# Tuning a helical minibinder against a Brassica F-box associated protein

The starting design is a 67-residue, three-helix minibinder lying across the strands of its target, an F-box associated domain-containing protein from Brassica (possibly just one domain of it).

Target sequence: MNCLCVVENVIYACFKSSGLMWFDTKLKLWRRLVDSDGKVIFYSFNAEKMAEYEGKLAVFWSQINTDHALMKMDIRCRMIALDRVGEEIRGKMSGLVLWPHVRMTLL

Starting binder: MSSAERVQARLETDPAVNRIRDAYYARLEALIYADPKDRRRWDEVVDLLLDQAVEVLAQLGREEAAQ

Folding the sequences together gives this model.
């Protein structure tokens, strides 16, 4: 488990092998967070931190780019709107937020 | 305008965001210009940047709720 966040009394977590999941307290098990089409959200990105914003799940990760021994590090954030559909929670990805990057020498 | 677009616009202009950045500045600067042979500084920089980002987002959420 990389990180954990509570949004509107639901626990969300990111697992290295399983991706984004939410805890179903009725079934007492972790269920995968999927979109309205049933497709997995962010399973290939390891979320490094999560937070709540306006009832949404904000997922953060770092992205490192190297150019001529100069390292640029960007923090990325993606908002995921959360909706309960019956007994399930579904996510909808929204826009990307770019945080300021840090430049470092790779020497 | 989506939540992401609102956050993006405020990151550049909000004085409270600048104050949060200032609070992290000295620690980030010390790590960025630390010994190049200490590769652990990369992980520490990432951790501080993630902590800063979460703190900024929480501040923006408080401001939005107050409107």
């Amino acid at each position: 488990m990389n990180c954990l966040c509570v949004v509107e009394n639901v626990i969300y977590a990111c697992f290295k092998s399983s991706g984004l999941m939410w805890f179903d307290t009725k079934l007492k098990l972790w269920r995968r967070l999927v979109d309205s089409d049933g497709k997995v959200i962010f399973y290939s990105f390891n979320a490094e931190k999560m937070a709540e914003y306006e009832g949404k799940l904000a997922v953060f990760w770092s992205q490192i780019n190297t150019d001529h021994a100069l390292m640029k590090m960007d923090i990325r954030c993606r908002m995921i709107a959360l909706d309960r559909v019956g007994e399930e929670i579904r996510g909808k990805m929204s826009g990307l937020v770019l945080w300021p990057h840090v430049r470092m020498t790779l020497l | 305008m989506s939540s992401a677009e609102r956050v993006q616009a405020r990151l550049e202009t909000d004085p409270a965001v600048n104050r949060i950045r200032d609070a992290y500045y000295a620690r980030l600067e010390a790590l960025i210009y630390a010994d190049p042979k200490d590769r652990r500084r990369w992980d520490e920089v990432v951790d501080l940047l993630l902590d800063q980002a979460v703190e900024v987002l929480a501040q923006l959420g408080r401001e939005e709720a107050a409107q």

Helix 3 supplies most of the interface, laying L49, L50, A53, V54 and L57 over a hydrophobic surface around target F60 and I75. Helix 1 sits against target Y53, V97 and W99, while helix 2 reaches target V102 and M104. Binder R6 and D51 form salt bridges with target E54 and K49, respectively.

All the structures and binding outcomes here are predicted rather than measured. Each round modifies the parent sequence, meaning the best design so far, and is compared with it. Residues belong to the binder unless marked as the target's.

## Round 1: E64->V

When it comes to E64->V, predicted binding stays where it was. Valine removes a negative charge on helix 3 that sits near target E54, and rests against that residue instead. Relieving the repulsion brings no clear benefit, so it probably costs little to begin with. E64 stays.

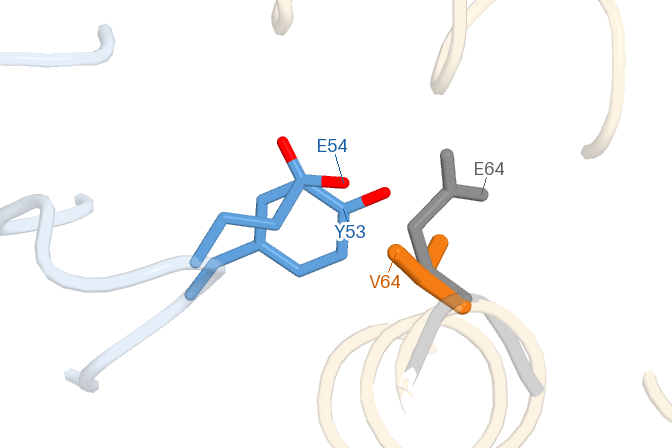
E64->V beside target Y53 and E54, with the old side chain gray, the new one orange and target residues blue. Here and below, any dashes link polar atoms that lie close in one sampled model; the description keeps to bonds found in a majority of the models.

## Round 2: L50->F

Change: L50->F. Predicted effect on the binder's hold: neither tighter nor looser. In mid-helix 3, phenylalanine keeps leucine's contacts with target E48, K49, F60 and I75 and adds target W61. The site seems to have room for a ring without needing one, and L50 stays.

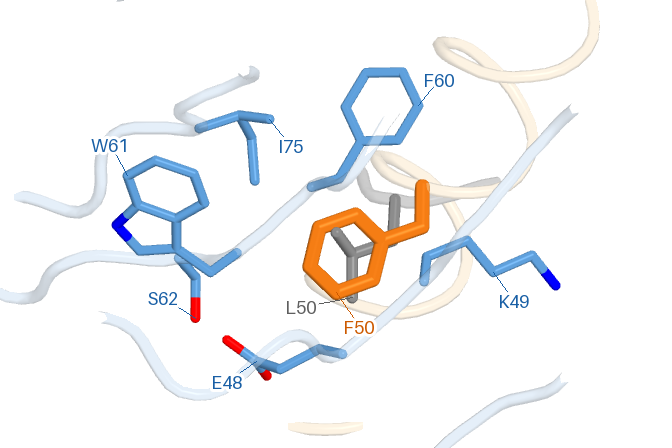
L50->F among target E48, K49, F60, W61 and I75.

## Round 3: L11->F/D51->A/L60->I

The outcome of L11->F/D51->A/L60->I is a predicted loss of binding. F11 extends from target W99 to P100, and I60 settles against target Y53, which leucine only grazes. Alanine at 51, however, gives up the salt bridge to target K49. That is a plausible cause, though the substitutions are not separated. None is kept.

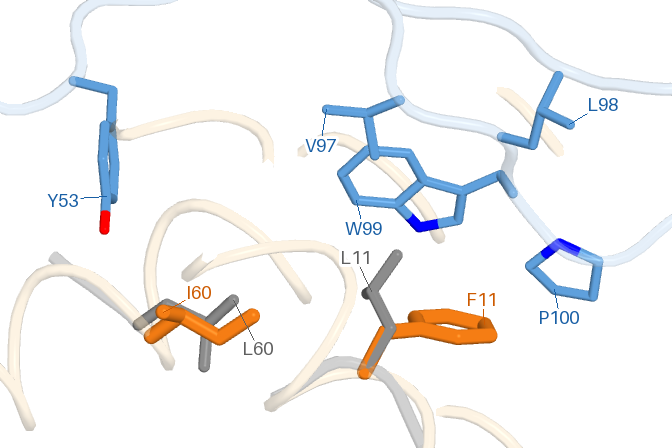
L11->F and L60->I with target Y53, W99 and P100.

## Round 4: V56->T

V56->T is a gain for predicted binding. Both side chains lean from helix 3 onto target W99, and they have nearly the same shape, with a hydroxyl replacing a methyl. A little polarity may suit this spot, but the contacts do not clearly explain the gain. This becomes the parent sequence.

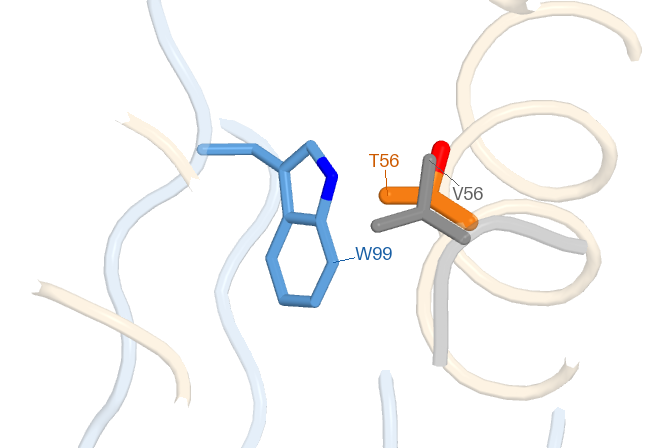
V56->T next to target W99.

## Round 5: W42->Y

The W42->Y change hurts predicted binding. Near the start of helix 3, tryptophan lies against target M104, whereas tyrosine meets target L106 instead. L49 also loses touch with target V102. The smaller, more polar ring may cover this greasy patch less well, and W42 stays.

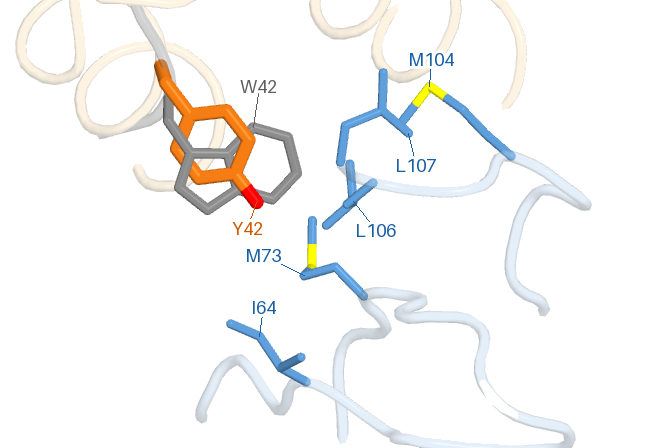
W42->Y among target I64, M73, M104 and L106.

## Round 6: V7->I/V46->T/L60->I

With V7->I/V46->T/L60->I, modelled binding gets better. On helix 1, I7 keeps target Y53 and V97, and its extra carbon brings target M79 within reach. On helix 3, T46 holds valine's contact with target M73, while I60 closes onto target Y53. Elsewhere, P36 meets target L107 and R41 hydrogen-bonds to the backbone of target T105.

Fuller packing around target Y53 is a reasonable explanation, but no single substitution can take the credit, and L60->I also features in the losing round 3. All three enter the parent sequence.

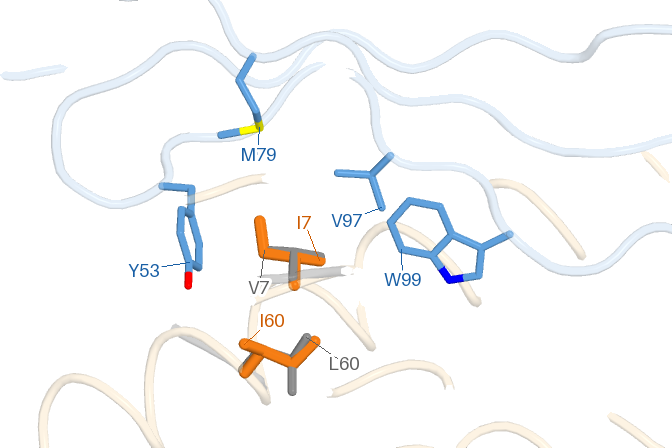
V7->I and L60->I with target Y53, M79, V97 and W99.

## Round 7: T56->V

Change: T56->V. Predicted effect on the hold: looser. The restored valine still touches target W99, while A53 loses target I75. The mechanism remains unclear, but threonine now beats valine in two sequence backgrounds, and it stays.

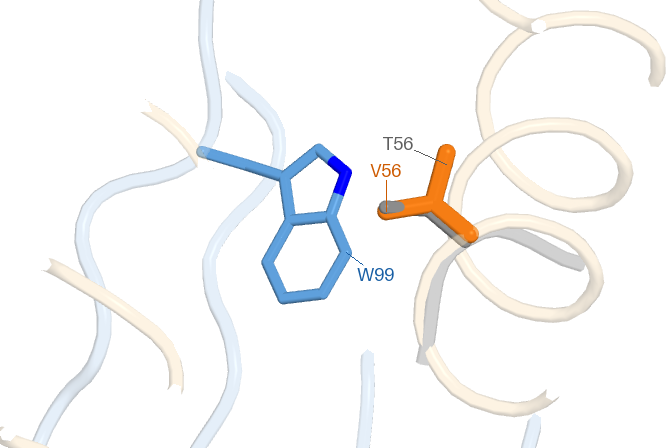
T56->V next to target W99.

## Round 8: I7->F/L49->F/L57->F

The outcome of I7->F/L49->F/L57->F is a large loss of predicted binding. F7 keeps target V97 but loses target Y53 and M79. F49 trades target M73 and V102 for W99, and F57 trades target Y53 for C77. The whole binder shifts, suggesting that these rings together are too bulky for the closely fitted core of the interface. The parent sequence stands.

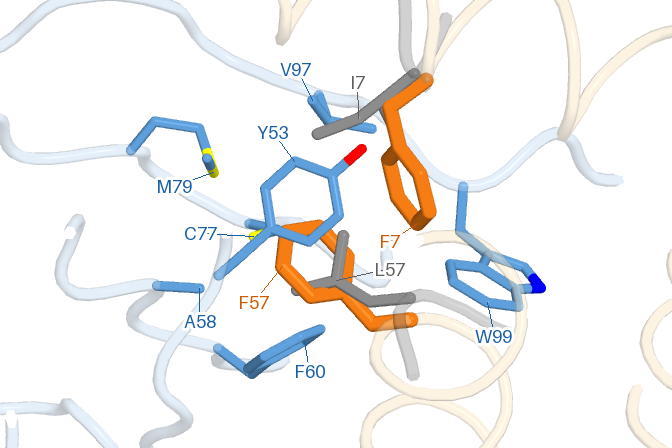
L57->F and I7->F among target Y53, F60, C77, M79 and V97.

## Round 9: I7->M

I7->M is a loss for predicted binding. Methionine retains target Y53 and V97 but misses target M79. The binder moves, and S3 and R6 lose their polar links to target E54. A compact, beta-branched side chain may seat helix 1 better than a flexible one, and I7 stays.

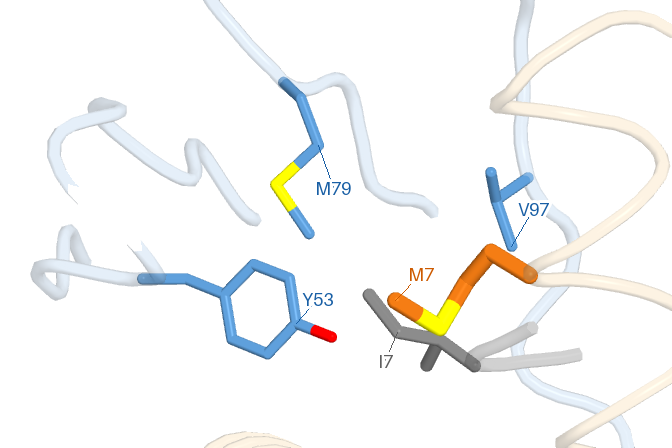
I7->M beside target Y53, M79 and V97.

## Round 10: T46->L/A53->Y/T56->I

The T46->L/A53->Y/T56->I change badly hurts predicted binding. The binder can no longer be placed reliably, so its new contacts are unknown. In the parent sequence, T46 touches target M73, T56 touches target W99, and A53 tucks among target F60, I75 and W99. Forcing tyrosine into that small space is my main suspect, although all three side chains grow. None is kept.

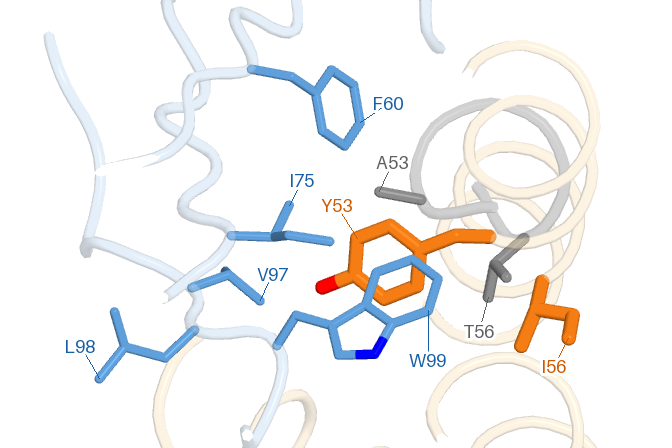
A53->Y and T56->I with target F60, I75 and W99.

## Round 11: Q8->Y

When it comes to Q8->Y, predicted binding gets much worse. On helix 1, tyrosine preserves the hydrogen bond to the backbone of target L98 and adds packing against target V97 and P100. Elsewhere, A4, I32 and P36 lose target G95, V102 and L107, respectively, but other contacts form. These exchanges do not explain so large a drop. Q8 stays.

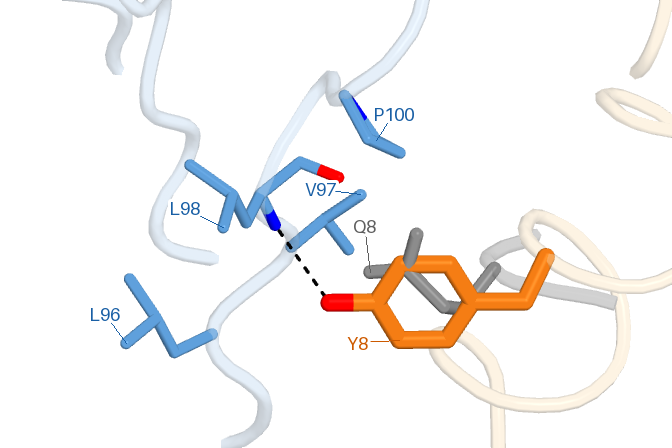
Q8->Y beside target V97, L98 and P100.

## Round 12: L11->Q

Change: L11->Q. Expected effect on the hold: looser. Glutamine stays against target W99, adding hydrogen bonds to it and to the backbone of target L98. Meanwhile, contacts with target V102, T105 and L107 drop away at the far end. The new bonds may not repay the cost of pulling an amide out of water. L11 stays.

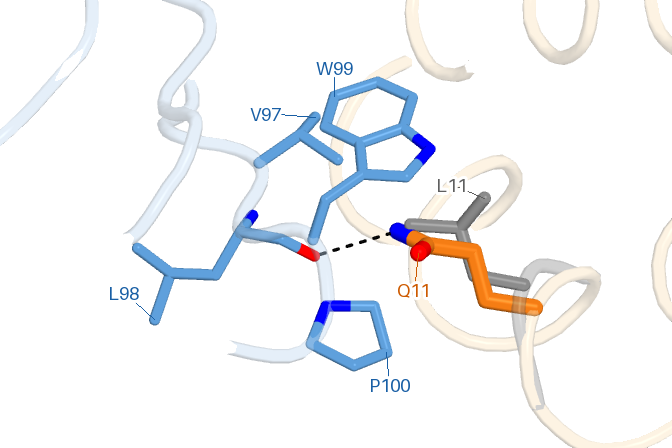
L11->Q with target V97, L98, W99 and P100.

## Round 13: A4->V/L49->V/D51->G

The outcome of A4->V/L49->V/D51->G is a large loss of computed binding. V4 reaches beyond target G95 to M79 and V97, and V49 keeps target M73, I75 and V102 with a shorter side chain. G51 loses the salt bridge to target K49, although D47 forms one instead, and L50 slips off target F60. Glycine and valine are poorer helix formers than the residues they replace, which may contribute. The parent sequence stands.

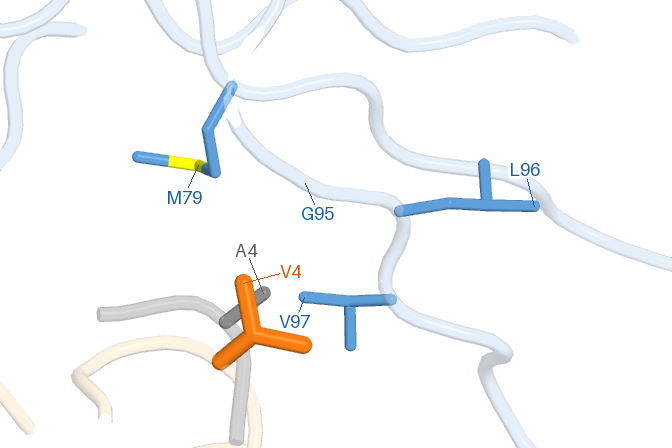
A4->V near target M79, G95 and V97.

## Round 14: L11->A/A53->Q/L57->D

L11->A/A53->Q/L57->D is a heavy loss for predicted binding, leaving no trustworthy bound arrangement. Judging from the parent sequence, A11 would withdraw from target W99, Q53 would crowd alanine's niche, and D57 would bury a charge against target Y53 and F60. Any of these could do damage, and none is kept.

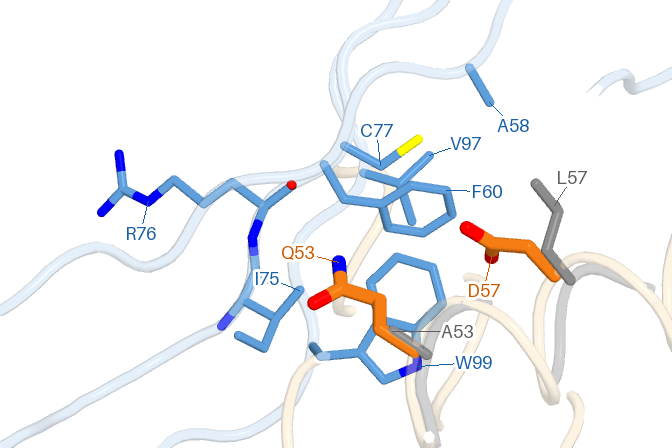
A53->Q and L57->D, laid onto the parent sequence's pose, with target F60, I75, C77 and W99.

## Round 15: V54->K

The V54->K change hurts modelled binding. Valine on helix 3 rests against target K49 and F60, while lysine leaves both for target A51. Lost hydrophobic packing and a positive charge near target K49 are both plausible causes. V54 stays.

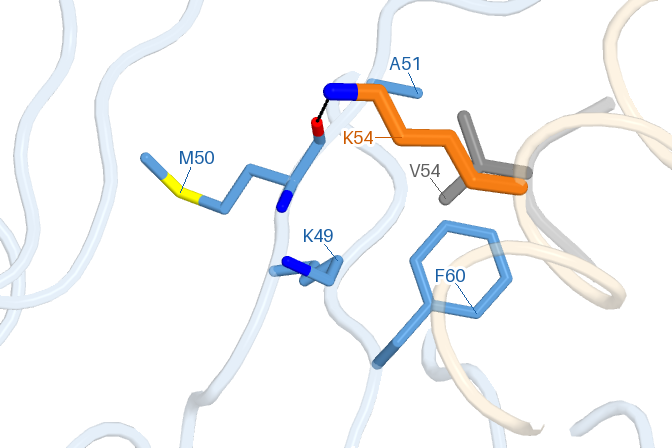
V54->K near target K49, A51 and F60.

## Round 16: S3->E

With S3->E, predicted binding stays about where it was. At the start of helix 1, glutamate gains a salt bridge to target K56, but replaces serine's hydrogen bond to target E54 with a like-charge encounter. R6 also loses its bridge to that residue. The effects appear to cancel, and S3 stays.

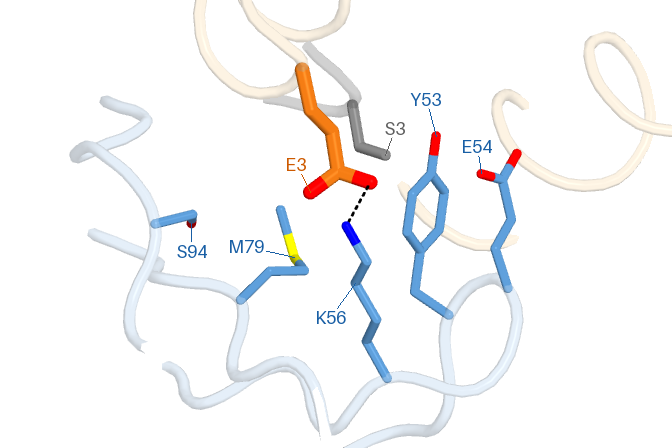
S3->E beside target Y53, E54 and K56.

## Round 17: S3->T/R41->L/W42->K

Change: S3->T/R41->L/W42->K. Predicted effect on the hold: neither tighter nor looser. T3 swaps the hydrogen bond to target E54 for contact with target Y53. L41 leaves target M104 and the T105 backbone for target L107. K42 exchanges target M71 and L106 for I64 but, unlike the earlier tyrosine, keeps target M104. The new contacts may offset the lost ones, and the parent sequence stands.

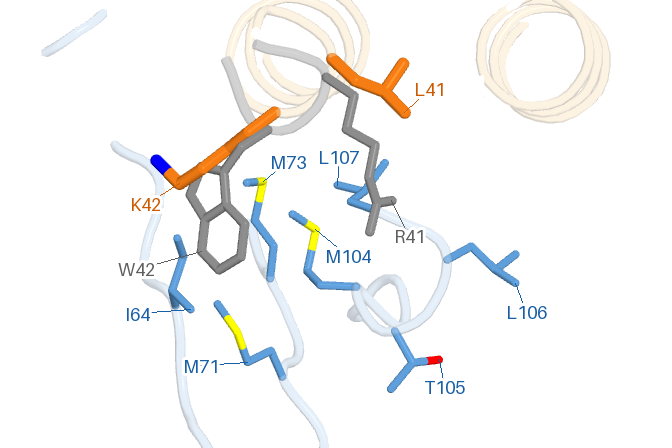
W42->K and R41->L with target I64, M104, T105 and L107.

## What this target wants

The best design is the one from round 6, which carries V7->I/V46->T/V56->T/L60->I and is predicted to bind better than the start.

Final binder: MSSAERIQARLETDPAVNRIRDAYYARLEALIYADPKDRRRWDEVTDLLLDQAVETLAQIGREEAAQ

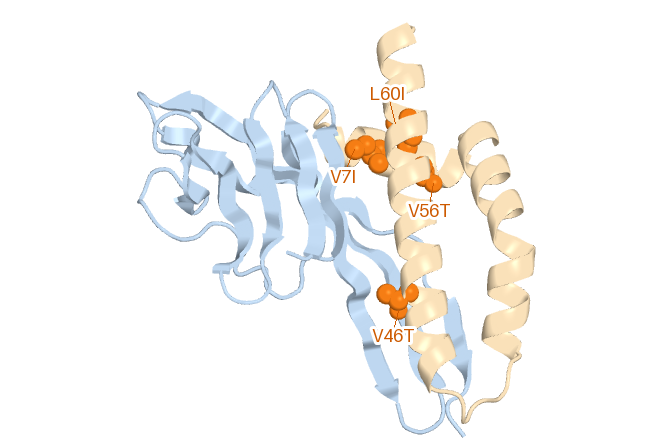
The whole final complex, with the target pale blue, the binder pale orange and side chains that differ from the start as orange spheres.

The predictions favor a closely fitted hydrophobic stripe on helix 3 over target F60 and I75: leucines at 49, 50 and 57, a small alanine at 53 and valine at 54. Position 50 also accepts phenylalanine. Threonine at 56, beside target W99, is the best-supported improvement, while the evidence for 49, 53 and 57 comes only from combined substitutions.

On helix 1, they favor isoleucine at 7, glutamine at 8 and leucine at 11, with I60 from helix 3 joining I7 against target Y53. D51 looks worth keeping opposite target K49, since both combinations that remove it fare worse. Position 42 seems to need a side chain that reaches target M104, whereas positions 3 and 64 are more forgiving.

The predictions argue against crowding the core with several aromatics, putting charges into the hydrophobic stripe, or combining substitutions that may weaken the helices. Extra local contacts are no guarantee either: Q8->Y and L11->Q each add some, and both lower predicted binding.